Researcher: What surface of the target does this binder cover?

Modeller: A mostly helical patch on a DNA-binding MarR family transcriptional regulator from Nocardioides, where nonpolar side chains lie among charged ones. The binder is a helical minibinder of 68 residues. All structures and binding effects here are predicted, not measured.

Researcher: The target sequence is: MALVHTGDRLLALIDQALRHHRLSRAGREALAVLDGAGQPLSPTAIAERLIVTTASITSLLDTLERRGLVERRPDPTDRRRLLIVITQDGKAIVDQFLPEVVALQTAALATLTEPQRRQLVELLATVGATMTTLDADEVIRAVAPRGVPRRV

The starting binder is: SDRAKEIAIEAARIFLPEEDADEIERIFREGDVSEADIGTASKVVYYVGLDPERARRFLERLRRRFRQ

Backbone model:
């Protein structure tokens, strides 16, 4: 409860504080992923690296392209495919909002001592690693009133 | 800005290994740091818990920028 609620509060704070960029959370993440890659990426590769769920990676990229923040470029190894490239305007927005995100996260920890902040980061990394290998279907099956097989 | 640099240094202290945080602080205190450099440091912090290899690549980019 505390982990989920605190995480949701932080995300809501970030979304509200950053609304002037006129980007969804998925839009900010997609730009950060592209800028971080340092090379063009397929829409699939971008979608796989997003933390937040998006209903349509194509629709998200269309929105970013209309604002001039990304461009589509032919894949040199497969001309049937398009790669996504962040533009200079896209990089500029990332350079504006990432420090703001980092600042908000840092401020959220302001009442903790340095050892407490360091310990919190280490514990969160440990919990995050557990989730990477976690079989959620197995876990919820153990507490179901009756065994509920995973349908399709 | 000087405030943006201080926040980036503080974030590095919180989220990065001590050695990497020391290096970022040294770069930011001694170098002529642009907004793009602060952005690069923010990417190191942003990715360290999600994609450590990516974070290392951003840190190396920052190193190269100021090694010359």
């Amino acid at each position: 409860m505390a982990l989920v609620h605190t995480g949701d509060r932080l995300l809501a704070l970030i979304d509200q504080a950053l609304r002037h960029h006129r980007l969804s959370r998925a839009g900010r993440e997609a730009l950060a992923v592209l800028d971080g890659a340092g090379q063009p990426l397929s829409p699939t590769a971008i979608a796989e690296r997003l933390i937040v769920t998006t209903a349509s990676i194509t629709s998200l990229l269309d929105t970013l392209e209309r604002r001039g923040l990304v461009e589509r470029r032919p894949d040199p190894t497969d001309r049937r495919r398009l790669l996504i490239v962040i533009t200079q305007d896209g990089k500029a927005i990332v350079d504006q909002f990432l420090p703001e995100v980092v600042a908000l996260q840092t401020a959220a920890l302001a009442t903790l001592t340095e050892p407490q902040r360091r310990q919190l980061v280490e514990l969160l990394a440990t919990v995050g690693a557990t989730m990477t290998t976690l079989d959620a279907d197995e876990v919820i099956r153990a507490v179901a009133p009756r065994g509920v097989p995973r349908r399709v | 800005s000087d405030r943006a640099k201080e926040i980036a240094i503080e974030a590095a202290r919180i989220f990065l290994p001590e050695e990497d945080a020391d290096e970022i602080e040294r770069i930011f205190r001694e170098g002529d740091v642009s907004e793009a450099d602060i952005g690069t440091a923010s990417k190191v912090v942003y990715y360290v818990g999600l994609d450590p290899e990516r974070a290392r690549r951003f840190l190396e980019r920052l190193r190269r920028r100021f090694r010359q």

Each mutant is compared with the template, meaning the best design so far. What comes of K to I at position 43 with L to M at position 50?

Modeller: Predicted binding is weaker. Binder K43, on helix 3, forms salt bridges with target D35 and D95 and lies against L98, while the binder's loop residue L50 touches target I51. The mutant cannot be placed reliably. Losing a positive charge between two aspartates is a plausible cost, but the two changes are not separated.

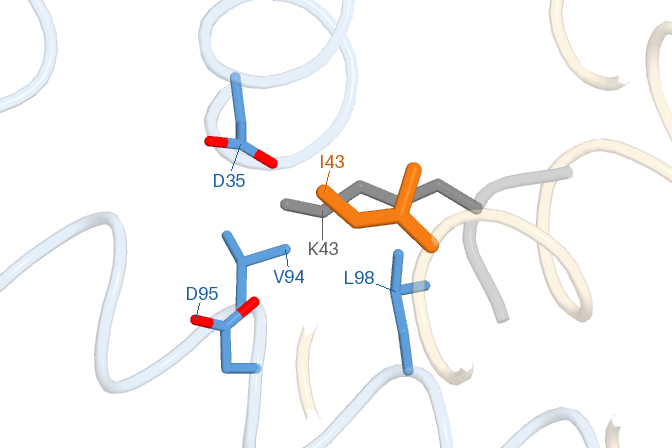
K to I at position 43, overlaid on the template's pose near target D35, D95 and L98, with the old side chain gray, the new one orange and target residues blue. Throughout, dashed lines are the polar contacts of just the one model drawn; only those that persist from model to model count as bonds in the text.

Researcher: And F to Y at position 58?

Modeller: That is predicted to be tolerated, without a gain, so the template stays. On helix 4, binder F58 rests against target G36. Tyrosine instead hydrogen bonds to target D35, including its backbone, apparently an even trade.

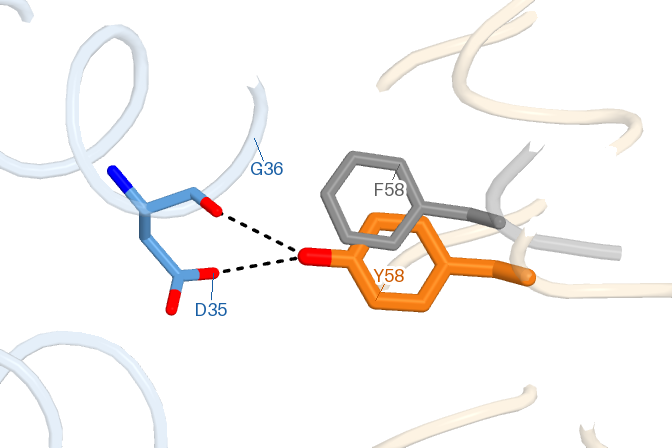
F to Y at position 58, beside target D35 and G36.

Researcher: What about Y to V at position 47 with F to L at position 58?

Modeller: The pair is computed to be unfavorable. Binder Y47, on helix 3, lies against target A32 and hydrogen bonds to its backbone, while binder F58 covers target G36. The new contacts are uncertain. Both replacements are smaller and valine has no hydroxyl, so either change could contribute.

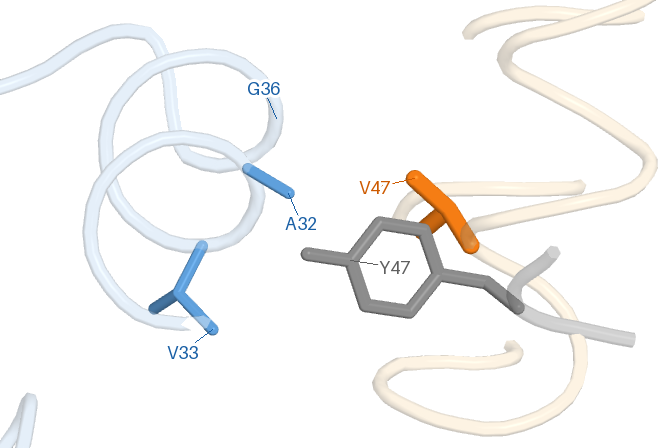
Y to V at position 47, near target A32, V33 and G36.

Researcher: What does S to G at position 42 do?

Modeller: The modelled interaction gets weaker. Binder S42 sits on helix 3 against target L98 and P99, and the mutant has no dependable placement. Glycine removes the side chain and tends to loosen helices, either of which might explain the loss.

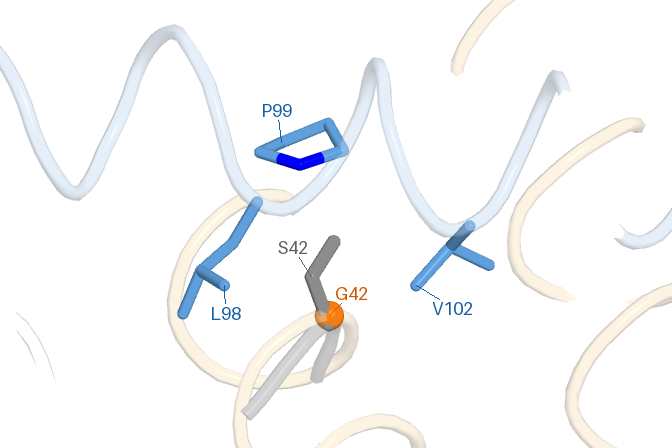
S to G at position 42, with target L98, P99 and V102.

Researcher: And G to A at position 39?

Modeller: Predicted binding is stronger, and this mutant becomes the template. Binder G39, also on helix 3, only grazes target D95 and P99, whereas alanine settles against D95. Its methyl group probably fills a small gap and may also steady the helix.

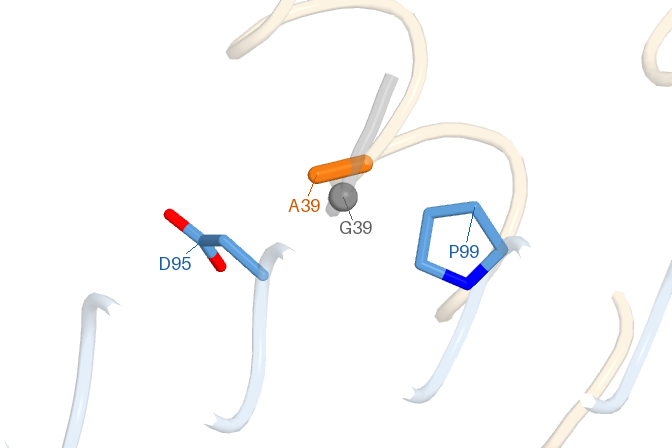
G to A at position 39, beside target D95 and P99.

Researcher: From there, how does A to S at position 39 fare with F to L at position 58?

Modeller: The predicted effect is negative, so A39 and F58 stay. Serine replaces packing against target D95 with a hydrogen bond, and leucine loses the contact with target G36. Elsewhere, binder Y47 gains a hydrogen bond to the G36 backbone, and binder R54 is no longer close to the like-charged target R49. Lost packing may outweigh these apparent benefits, though neither change can be singled out.

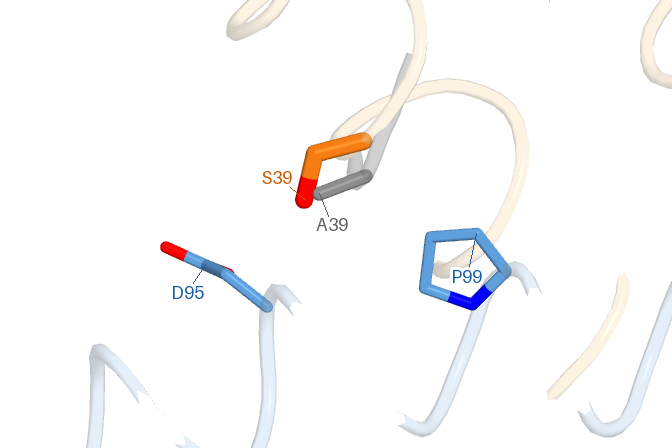
A to S at position 39, beside target D95 and P99.

Researcher: What happens with Y to H at position 47?

Modeller: It is predicted to be advantageous, and H47 joins A39 in the template. Tyrosine hydrogen bonds to the backbone of target A32 and leans on G36, while the smaller histidine only brushes both. Binder F58 gains contact with target D35, but the contacts do not clearly explain the improvement.

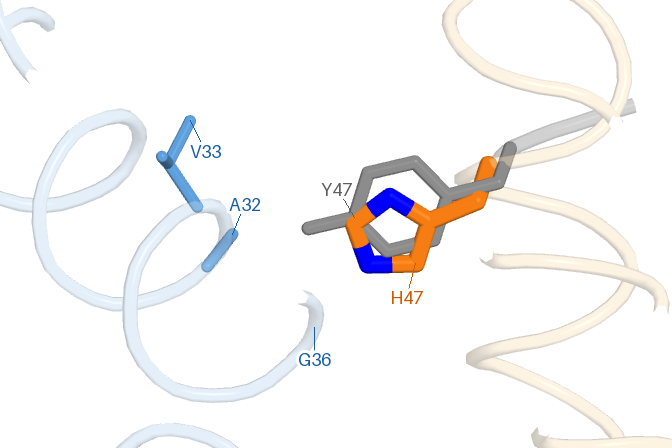
Y to H at position 47, near target A32, V33 and G36.

Researcher: How about R to L at position 13 with R to Y at position 54?

Modeller: The modelled interaction gets stronger, and both changes are carried forward. Position 13, on helix 1, makes no lasting target contact with either residue. On helix 4, binder R54 touches target G36 but holds its positive charge near target R49. Tyrosine spreads across target V33, G36, A37 and R49 and hydrogen bonds to R49, which also gains a salt bridge with binder D51. Relief of charge repulsion is a reasonable inference, although position 13 may contribute too.

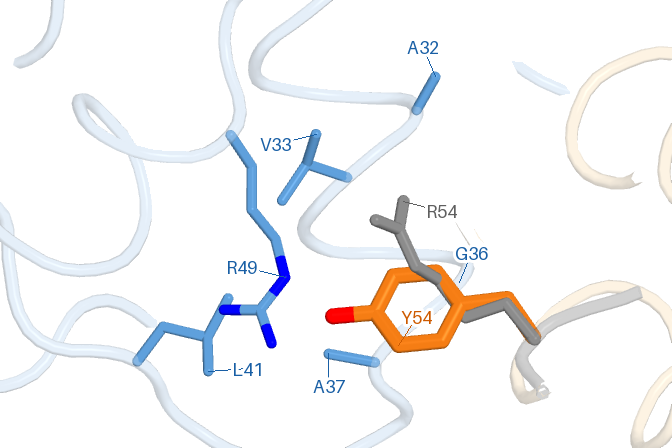
R to Y at position 54, among target V33, G36, A37 and R49.

Researcher: What does I to M at position 14 give?

Modeller: Predicted binding is about the same, and I14 stays. This helix 1 isoleucine touches target R117. Methionine also reaches target T106 and L109, but binder E10 loses its salt bridge with R117, perhaps cancelling the extra packing.

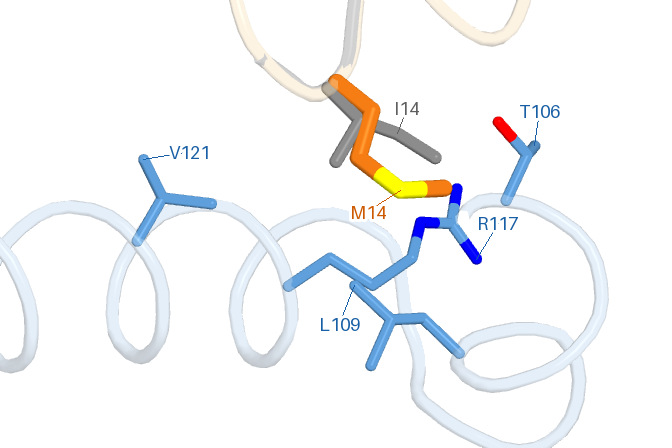
I to M at position 14, with target T106, L109 and R117.

Researcher: And F to N at position 58?

Modeller: The predicted effect is neutral, leaving the template as it is. Binder F58 lies against target D35 and G36, whereas asparagine keeps no regular contact. Binder S42 meanwhile picks up target L98. The ring at position 58 seems dispensable in this template.

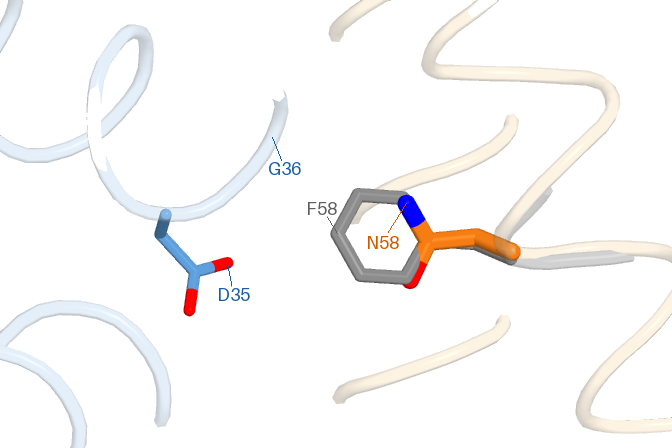
F to N at position 58, beside target D35 and G36.

Researcher: What about V to K at position 45 with Y to F at position 54?

Modeller: Together they are predicted to be severely damaging. Binder V45, on helix 3, meets target V102, and binder Y54 hydrogen bonds to target R49 while covering the patch beside it. No trustworthy bound arrangement emerges for the mutant. Lysine would bring charge into a nonpolar contact, and phenylalanine lacks the bonding hydroxyl, but their shares of the loss are unknown.

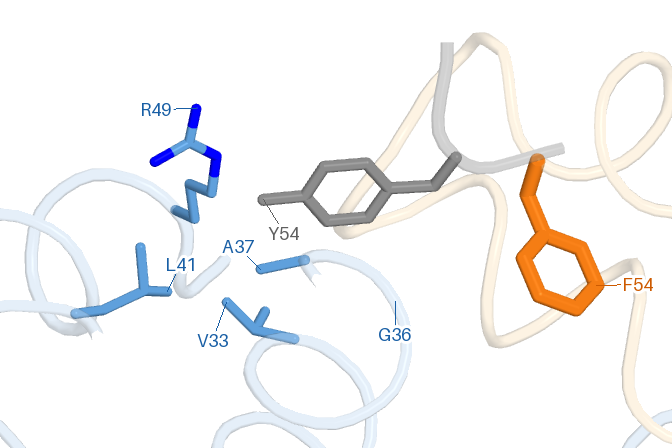
Y to F at position 54, overlaid on the template's pose near target V33, G36, A37 and R49.

Researcher: How does Y to I at position 46 fare?

Modeller: Predicted binding is far weaker. From helix 3, binder Y46 touches both target A32 and L98, linking two stretches that are distant in sequence. The mutant's position on the target is unresolved, but isoleucine is probably too short to span them.

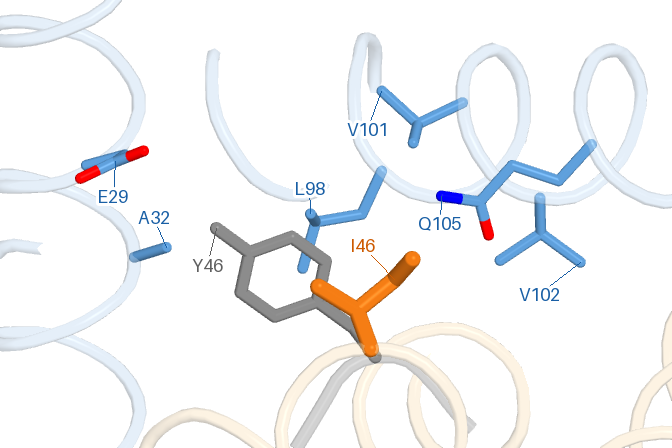
Y to I at position 46, among target A32, L98, V101 and V102.

Researcher: And A to S at position 11?

Modeller: The modelled interaction is essentially unchanged, so alanine stays. At this helix 1 position, both residues only skim target V102 and T106, and the added hydroxyl appears to find no partner on the target.

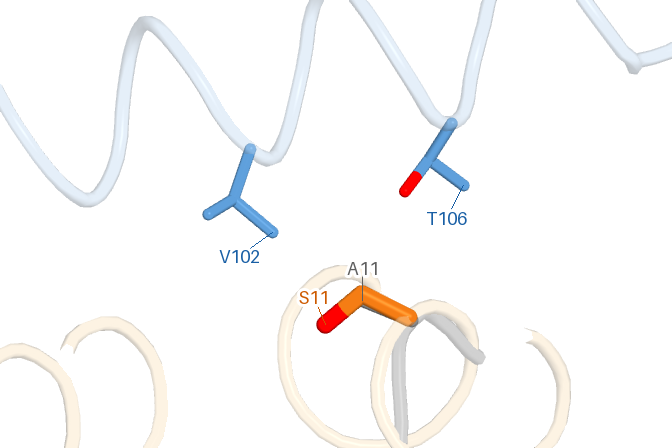
A to S at position 11, near target V102 and T106.

Researcher: What comes of I to V at position 14 with G to R at position 49?

Modeller: The combination is computed to be unfavorable. Valine keeps isoleucine's contact with target R117. The binder's loop residue G49 has no stable contact, whereas arginine there forms a salt bridge with target E122 and touches A125. Binder F15 also gains target T106, and the backbones of binder L13 and L16 hydrogen bond to target R118. These added contacts do not explain the loss. The loop may need glycine's flexibility, but neither change is isolated.

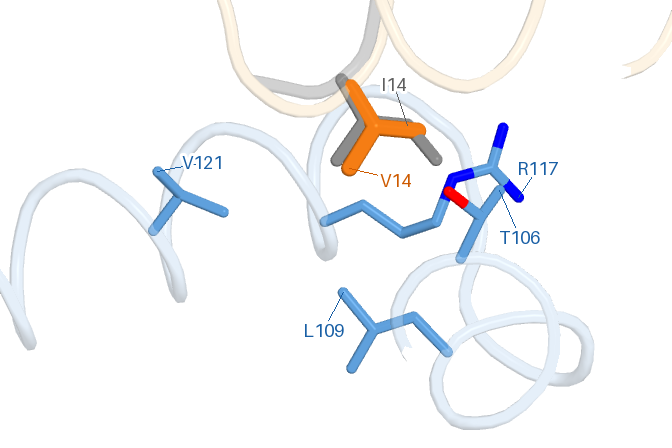
I to V at position 14, with target T106, L109 and R117.

Researcher: What does Y to M at position 54 do?

Modeller: It is predicted to be tolerated, with no advantage over Y54, which stays. Methionine retains only target G36, giving up tyrosine's contacts with target V33, A37 and R49. This suggests that avoiding a positive charge here matters more than the ring or its hydrogen bond.

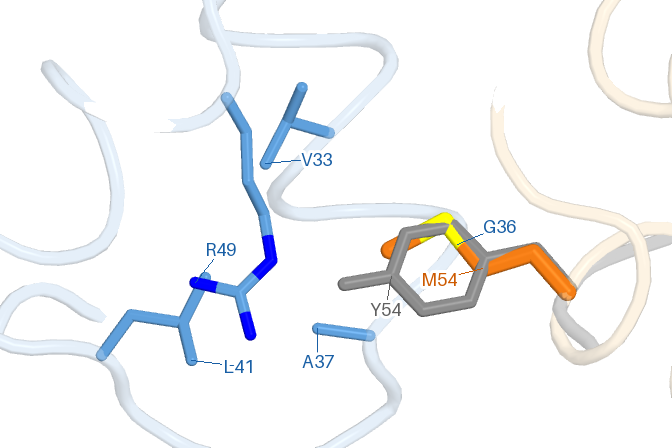
Y to M at position 54, among target V33, G36, A37 and R49.

Researcher: And Y to L at position 46?

Modeller: The modelled interaction gets much weaker. Binder Y46 spans target A32 and L98, while the leucine mutant yields no reliable complex. Since isoleucine fares similarly, nonpolar character alone seems insufficient. Tyrosine's length, ring or hydroxyl probably matters.

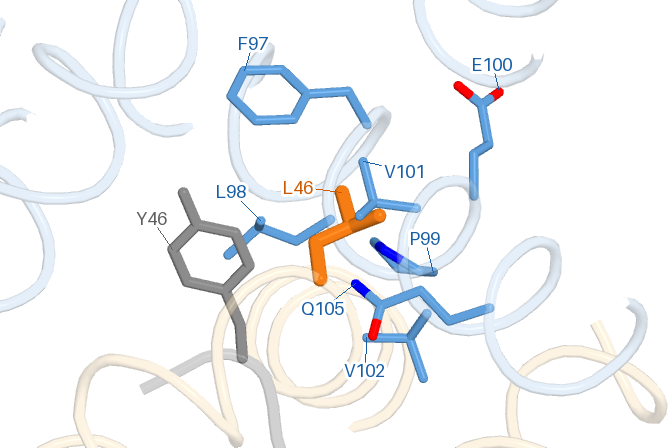
Y to L at position 46, overlaid on the template's pose near target L98, V101, V102 and Q105.

Researcher: Which design is best overall?

Modeller: The one with R to L at position 13, G to A at position 39, Y to H at position 47 and R to Y at position 54. Its predicted binding is far stronger than the starting binder's, and its interface is modelled with confidence.

Its sequence is: SDRAKEIAIEAALIFLPEEDADEIERIFREGDVSEADIATASKVVYHVGLDPEYARRFLERLRRRFRQ

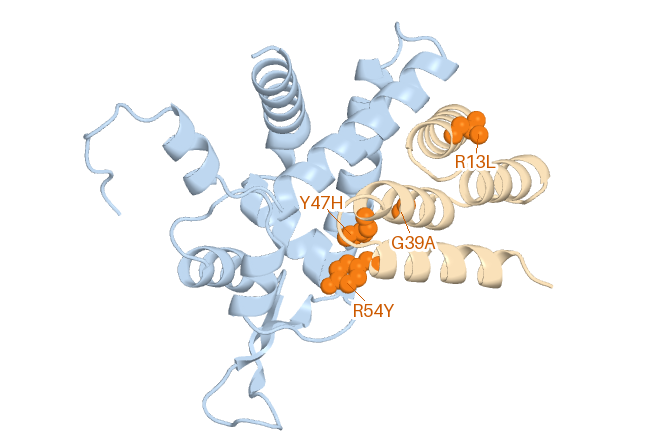
The whole final complex, with the target pale blue, the binder pale orange and side chains that differ from the start as orange spheres.

Researcher: So what does this target want from a binder?

Modeller: The predictions favor an interface centered on binder helix 3. The clearest preference is tyrosine at position 46, spanning target A32 and L98. They also favor alanine at 39 against target D95, serine over glycine at 42 against target P99, and histidine at 47 beside target A32. Positive K43 between target D35 and D95, and nonpolar V45 against target V102, look worth keeping, though that evidence comes from paired changes.

On one flank, the predictions favor an uncharged residue such as tyrosine or methionine at position 54, near where binder D51 pairs with target R49. On the other, the binder's nonpolar I7, I14 and F15 cover target A103, Q105, L109, R117 and V121, while binder E10 pairs with R117. Positions 11, 14 and 58 allow some variation.

The predictions argue against glycine at 39 or 42, isoleucine or leucine at 46 and, less certainly, positive charge at 45 or 54. They favor close fit and compatible charge along helix 3 and beside it, while extra contacts at the edges bring no dependable gain.